Mutating a nanobody against a bacterial nuclear transport factor 2 family protein

Target sequence: MLTSDNLATDLIQHDPEIADGIASLRAALNEAQNGAPRIAHQKLHRVLAEGNFALCMIEGRRDGQHAGLFSLFRLADGKIVEHWTTCTPIPPRNEWKNDNGKF

Starting nanobody (both chains are numbered sequentially): QVQLVESGGGLVQAGGSLRLSCAASGFIENIIQMGWYRQAPGKEREFVAAIYPRVGSTYYADSVKGRFTISRDNAKNTVYLQMNSLKPEDTAVYYCAVIRLDLTYGIRLYSYWGQGTQVTVSS

Co-folded model of the target and the binder:
Amino acid sequence: MLTSDNLATDLIQHDPEIADGIASLRAALNEAQNGAPRIAHQKLHRVLAEGNFALCMIEGRRDGQHAGLFSLFRLADGKIVEHWTTCTPIPPRNEWKNDNGKF
Amino acid sequence: QVQLVESGGGLVQAGGSLRLSCAASGFIENIIQMGWYRQAPGKEREFVAAIYPRVGSTYYADSVKGRFTISRDNAKNTVYLQMNSLKPEDTAVYYCAVIRLDLTYGIRLYSYWGQGTQVTVSS
């Protein structure tokens, strides 16, 4: 368990399905659906960074669907203080119009 | 668990140099950022420098730009802080920190901290 600050919120959330705070992010990541995590991260493909912002391109599953999860984090004092994510499905391989994938 | 081992602190005269090291071991997969923070007596801990080991990009607090350089050795999971032109106000305990993405139970960004190494800059 990460120690949170005594501020009104310790993480500003931009995913409309998740409330502010590191505890809410953890709860969303621990949420189960049909006996499996609702959001599962399987592989970190790339990190891009500028200053205290890091963009992580993550392969995983959301609601049982194979997906690309592109998460942007603002970092301060060794902590995650702001979070954005965009999740898009990865279709079956036979539907791809290129060989490059989402990563 | 990530274990961080800091070294290289000490006493140095103003204008001098020191090189700090921080080696990470344990569950070191998917480290996103490694960095240095410092805390002087009676002051809040403040950011010094960070590196993103997968991409190599770096950034620095304004107070150390041009004097400090963070670098990496990815084969050893180690970062270095080269501190040049040291000033008495650089006196602090220096902490290494990492931010890691834990893929086992979904995304969990964890911060891990070392125990710190003292840097003392005498005038």

All structures and binding effects here are computed predictions, and none has been measured.

Step 1. Under R54G, predicted binding is much worse. In the starting design, our template, CDR2 Arg54 lies against target Leu44 and Val47 and hydrogen-bonds to the Leu44 backbone. Glycine has no side chain to do either job, which probably explains why the variant cannot be placed reliably.

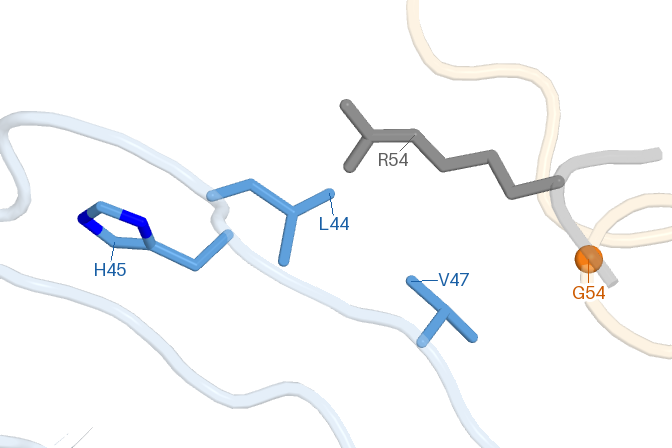
R54G near target Leu44, His45 and Val47, with the old side chain gray, the new residue orange and the target blue. In every panel, a dashed line is a polar contact in that particular model; some don't hold up in repeat predictions, and the text doesn't count them.

Step 2. If we introduce Y59T and S111Q, we can expect far looser binding. CDR2 Tyr59 covers target Gly51 and Asn52, while CDR3 Ser111 hydrogen-bonds to the target's Gly78 backbone. No dependable complex emerges. Threonine may be too short, glutamine too long, or both.

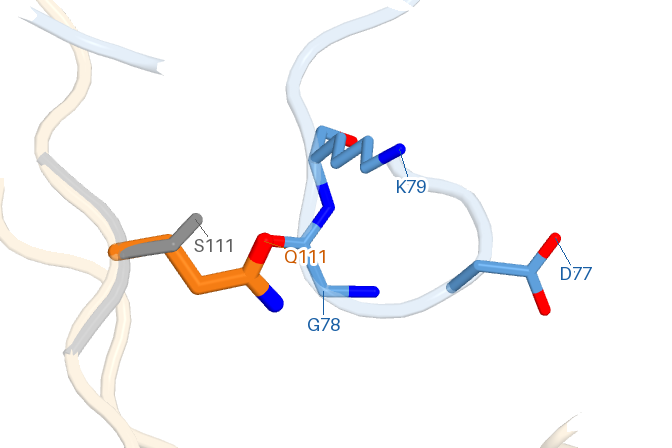
S111Q overlaid on the template's pose, near target Asp77, Gly78 and Lys79.

Step 3. With L101I, the binder is predicted to bind less avidly. CDR3 Leu101 nestles against target Leu44 and Ile58, whereas isoleucine only grazes Leu44 and Cys56. Binder Tyr52 also loses target Ala54, and Arg54 loses its hydrogen bond. Both side chains are equally greasy, so branching nearer the backbone is the likely problem.

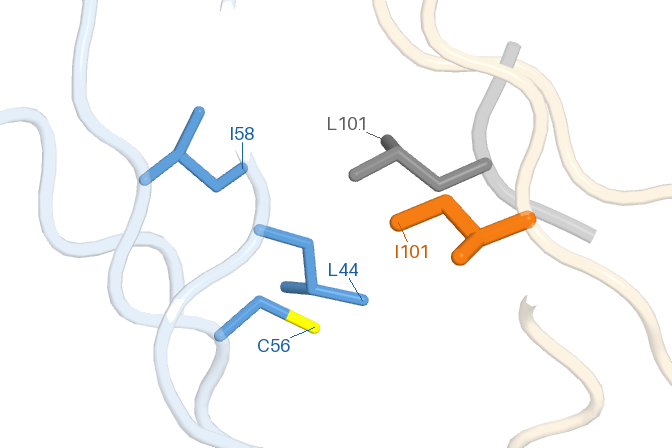
L101I near target Leu44, Cys56 and Ile58.

Step 4. R54G with Y110K appears highly detrimental to predicted binding. Beyond removing the arginine's contacts, this replaces the CDR3 ring touching target Leu2, and the pose becomes uncertain. R54G alone already causes a large drop, so we learn little about the lysine.

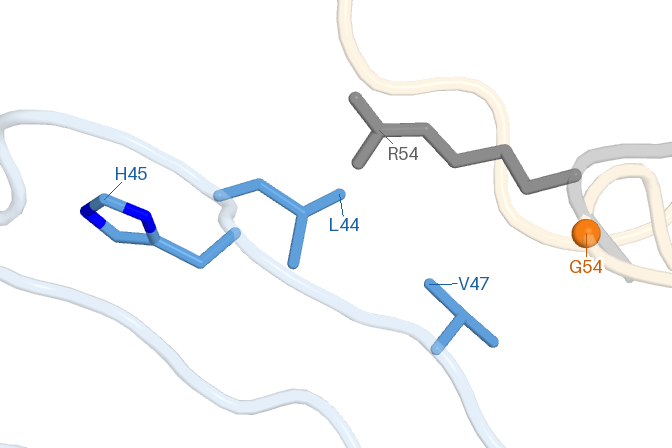
R54G overlaid on the template's pose, near target Leu44, His45 and Val47.

Step 5. Against the template, Y105S with S111Q likely loses on predicted binding. CDR3 Tyr105 only brushes target Asn30, while Ser111 has its bond to target Gly78. The variant gives no trustworthy pose. A second loss involving glutamine makes it a suspect, though it is never tested alone.

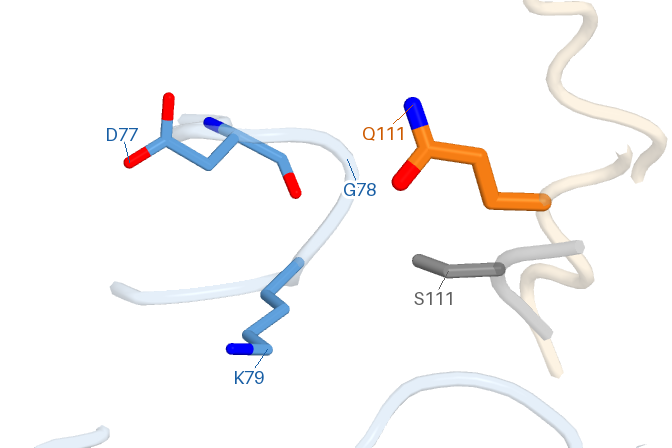
S111Q near target Asp77, Gly78 and Lys79.

Step 6. Under Y52H and I99T, predicted binding is far worse, with no settled placement. CDR2 Tyr52 rests on target Ala49 and Ala54 and hydrogen-bonds to the Gly51 backbone. CDR3 Ile99 contacts target Leu75 and Gly78. Both replacements are smaller and more polar, plausibly a poor match for these nonpolar patches.

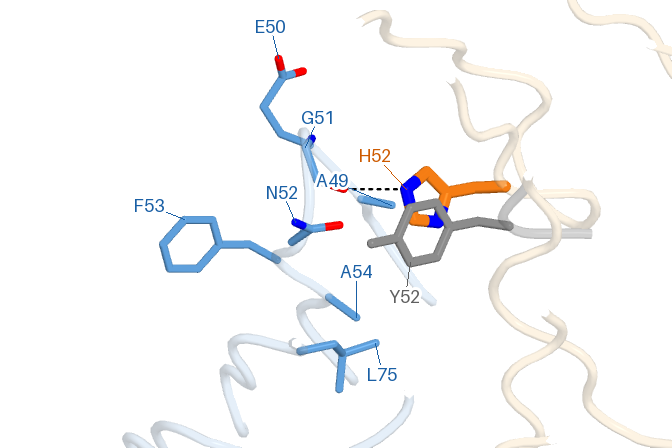
Y52H near target Ala49, Gly51, Ala54 and Leu75.

Step 7. If we introduce V55T and I107P, the model predicts much looser binding. CDR2 Val55 just skims target Val47, Leu48 and Ala49, while CDR3 Ile107 sits against target Leu29, His41 and Phe73. Proline restricts the backbone and could distort the loop, but the variant's pose is too uncertain to tell.

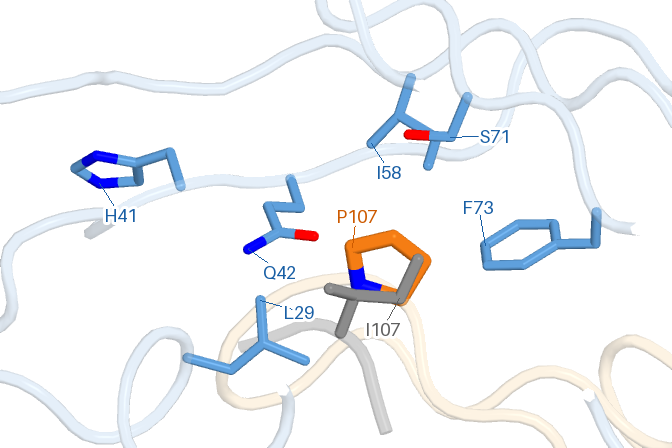
I107P near target Leu29, His41 and Phe73.

Step 8. With Y52F and R108K, the binder is expected to hold the target less avidly. Phe52 keeps target Ala49 and Ala54 and adds Leu75, but lacks the hydroxyl and loses the Gly51 bond. In CDR3, Arg108 hydrogen-bonds to target Asn30, whereas lysine finds no lasting partner. Either missing bond could matter.

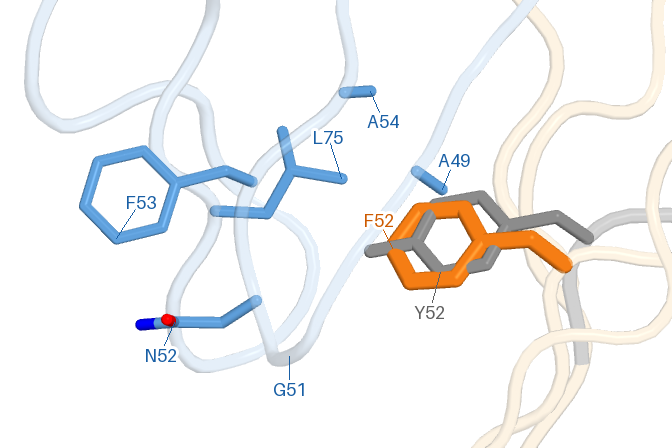
Y52F near target Ala49, Gly51, Ala54 and Leu75.

Step 9. I32T with L103Y appears very damaging to predicted binding. CDR1 Ile32 touches target Cys56, and CDR3 Leu103 lies along target His41 and Lys43. Each mutation brings a hydroxyl to a nonpolar side chain's place, which may be costly if buried, but there is no reliable structure to check.

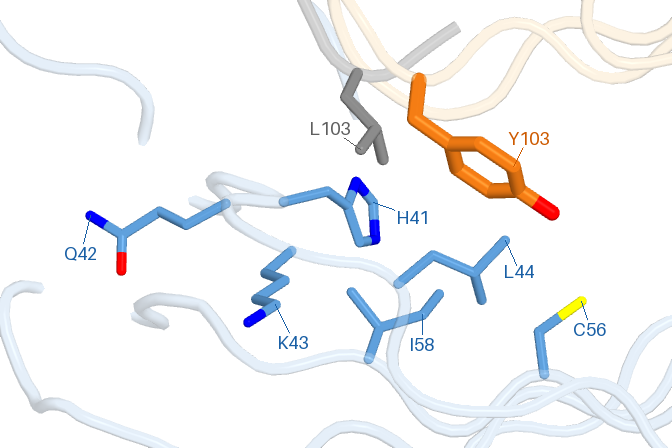
L103Y near target His41, Lys43, Leu44 and Ile58.

Step 10. Against the template, Y52V likely loses heavily on computed binding, and its placement is unclear. Valine has neither the ring that covers target Ala49 and Ala54 nor a hydroxyl to offer Gly51. This single mutation is direct evidence that the predictions depend on Tyr52.

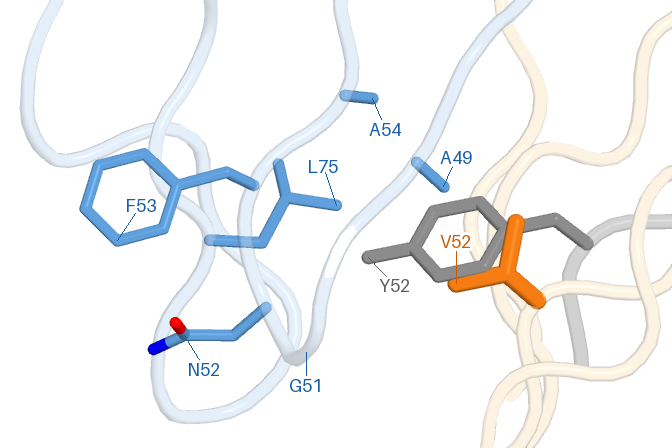
Y52V near target Ala49, Gly51 and Ala54.

Step 11. Under I107T, predicted binding is better, and this becomes the template. Threonine gives up isoleucine's contacts with target Leu29, His41 and Phe73 and only brushes Leu29 and Asn30. Elsewhere, binder Val55 gains target Leu48 and Ile99 gains Lys79. The local contacts don't explain the improvement, though a smaller residue may let the binder settle differently.

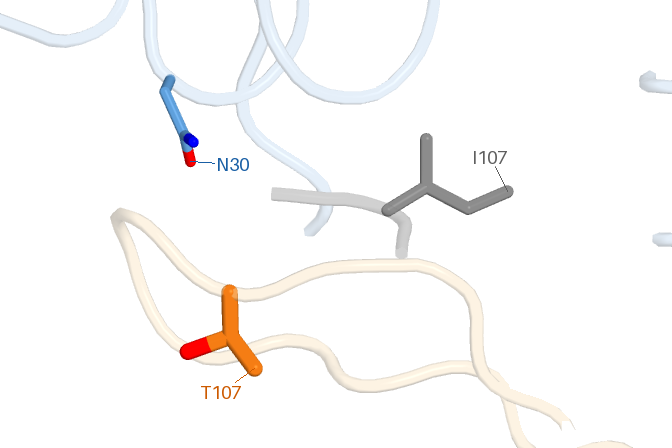
I107T near target Asn30, with the old binder overlaid on the new pose.

Step 12. If we introduce R54L and G106V, we can expect looser binding. Leu54 keeps target Val47 but loses Leu44 and the backbone bond, and binder Val55 leaves target Leu48. CDR3 Val106 meets target Asn30 more fully than glycine does, which apparently fails to compensate. Leucine may lack the reach needed at 54.

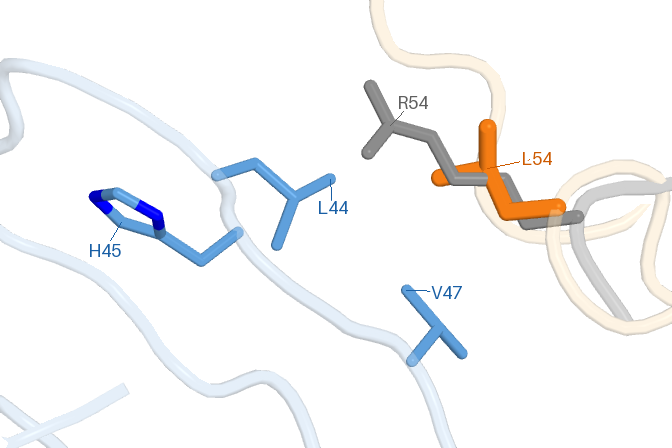
R54L near target Leu44, His45 and Val47.

Step 13. With L103F and R108T, the binder is predicted to bind more avidly, and both are carried forward. Phe103 keeps target His41 and Lys43 and spreads onto Gln42, Leu44 and Ile58. Thr108 rests against target Leu29, where arginine had only been skimming Asn30. Binder Leu101 gains target Cys56 and the Gly106 backbone bonds to Asn30, although Val55 loses Leu48. The broad ring looks well suited to this strand surface, but its contribution isn't isolated.

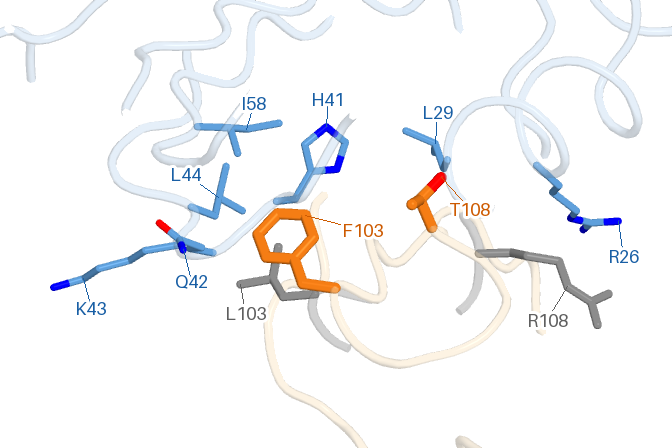
L103F and R108T near target Leu29, His41, Gln42, Lys43, Leu44 and Ile58.

Step 14. R100G with T108R appears beneficial to predicted binding, so the template takes both, restoring Arg108. CDR3 position 100 has no steady target contact before or after, and 108 gives up target Leu29. However, binder Thr107 now contacts Leu29 and hydrogen-bonds to target His41, and Ile32 gains Phe73. Binder Tyr52, Val55 and Leu101 lose target Leu75, Val47 and Cys56, respectively. The benefit seems indirect, perhaps through a change in loop shape.

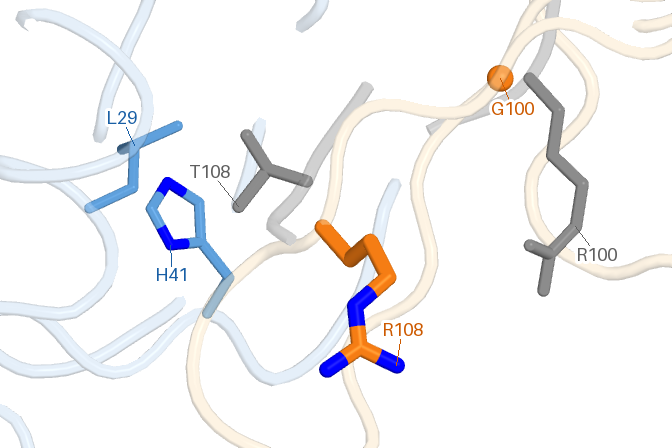
T108R and R100G, with target Leu29 and His41.

Step 15. Against the template, Q33W likely ties on modelled binding and is not kept. CDR1 Gln33 touches target Leu75, and tryptophan adds Gly78. Binder Tyr37 and Tyr52 gain bonds to the target backbone at Asp77 and Phe53, and Tyr52 regains Leu75, but Ile32 loses Phe73. Extra contacts don't guarantee a better prediction.

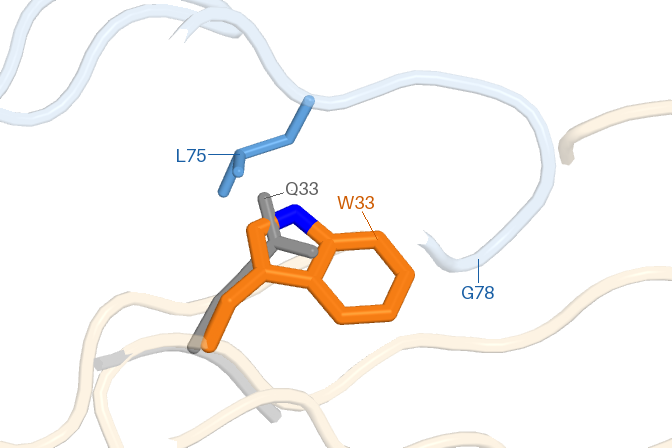
Q33W near target Leu75 and Gly78.

Step 16. Under I32R and F103G, predicted binding is much worse, and no convincing complex forms. Arginine brings a charge to the spot where Ile32 meets hydrophobic target Cys56 and Phe73. Glycine removes the ring spanning target His41 through Leu44 and Ile58. Either could plausibly cause the drop.

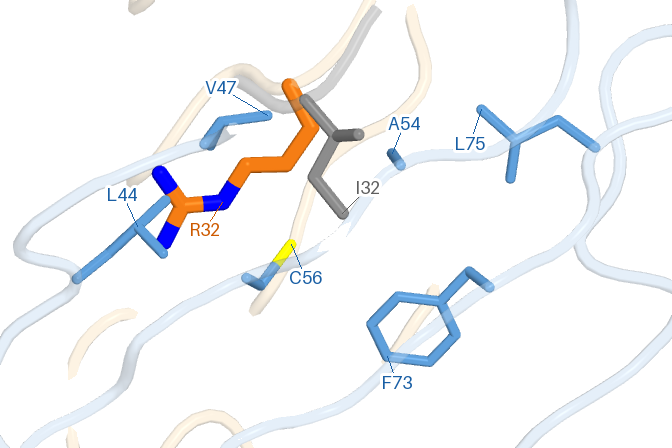
I32R overlaid on the template's pose, near target Leu44, Cys56 and Phe73.

Step 17. If we introduce R54M and G106Y, the model predicts tighter binding, and both join the template. Met54 gives up arginine's hydrogen bond but keeps target Leu44 and Val47 and adds Arg46. Tyr106 reaches target Asn30 and Pro37, where glycine has no steady contact. Methionine's long, unbranched chain may preserve the reach that glycine and leucine lack, though the tyrosine could account for the gain.

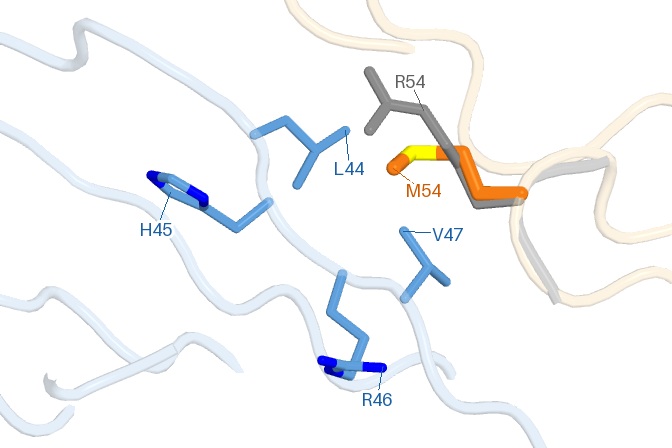
R54M near target Leu44, His45, Arg46 and Val47.

Step 18. With Y105F and S111K, the binder is expected to bind far less avidly. Tyr105 now hydrogen-bonds to the target's Gly35 backbone and touches Pro37; phenylalanine contacts Ala36 and Pro37 but loses the bond. Lys111 forfeits serine's bond to target Gly78 and sits near target Lys79, where like charges should repel. Binder Ile99 also loses target Leu75. The blame cannot be divided.

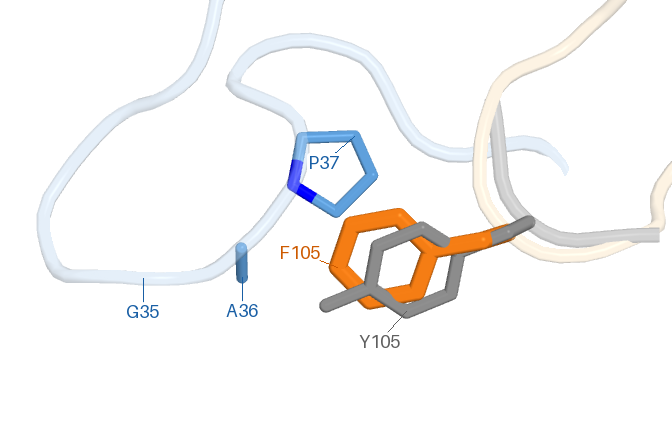
Y105F near target Gly35, Ala36 and Pro37.

Step 19. T107I appears detrimental to predicted binding. Isoleucine keeps target Leu29 and His41 and adds Ile39 and Ala40, but cannot make threonine's hydrogen bond to His41. Binder Phe103 also loses target Ile58. Together with step 11, this suggests that a small polar residue fits here better than a larger hydrophobic one.

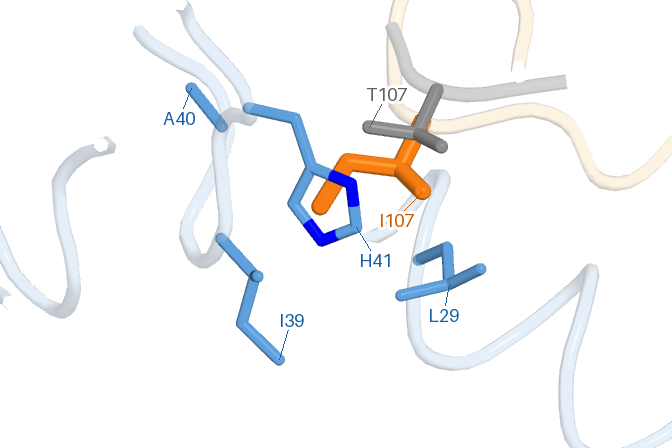
T107I near target Leu29, Ile39, Ala40 and His41.

The best design is the template from step 17, carrying R54M, R100G, L103F, G106Y and I107T. It has a confidently modelled interface and is predicted to bind far better than the start.

Final sequence: QVQLVESGGGLVQAGGSLRLSCAASGFIENIIQMGWYRQAPGKEREFVAAIYPMVGSTYYADSVKGRFTISRDNAKNTVYLQMNSLKPEDTAVYYCAVIGLDFTYYTRLYSYWGQGTQVTVSS

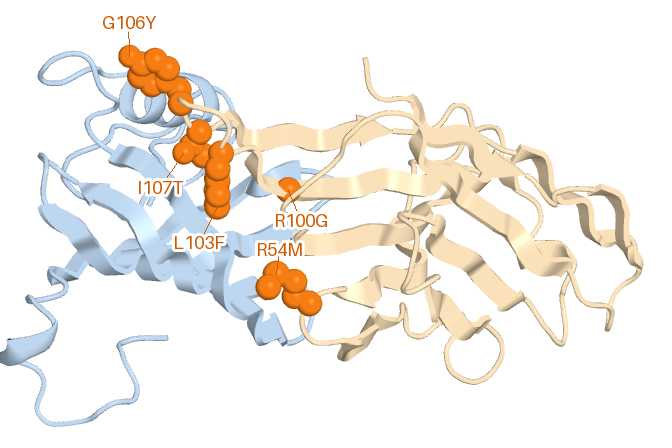
The final complex, with the target pale blue, the binder pale orange and the side chains that differ from the start as orange spheres.

For this target, the predictions favor nonpolar coverage of its strands, with well-placed hydrogen bonds around them. Single mutations support binder Tyr52 over target Ala49 and Ala54, a long side chain at 54 along Leu44 and Val47, leucine over isoleucine at 101, and Thr107 beside His41. Paired mutations point, less firmly, to Met54, Gly100, Phe103 across target His41 to Leu44, and Tyr106 against Pro37. They also suggest keeping binder Ile32 and Ile99 hydrophobic, Tyr59 over target Gly51 and Asn52, and the hydroxyls of Tyr105 and Ser111 for the target backbone. Binder Tyr37, Leu109 and Trp113 also carry the modelled interface but are untested.

The predictions argue against shrinking binder positions 52 or 54 and against isoleucine at 107. With less certainty, they also disfavor proline at 107, a charge at 32, and long side chains at 111, especially a positive one beside target Lys79.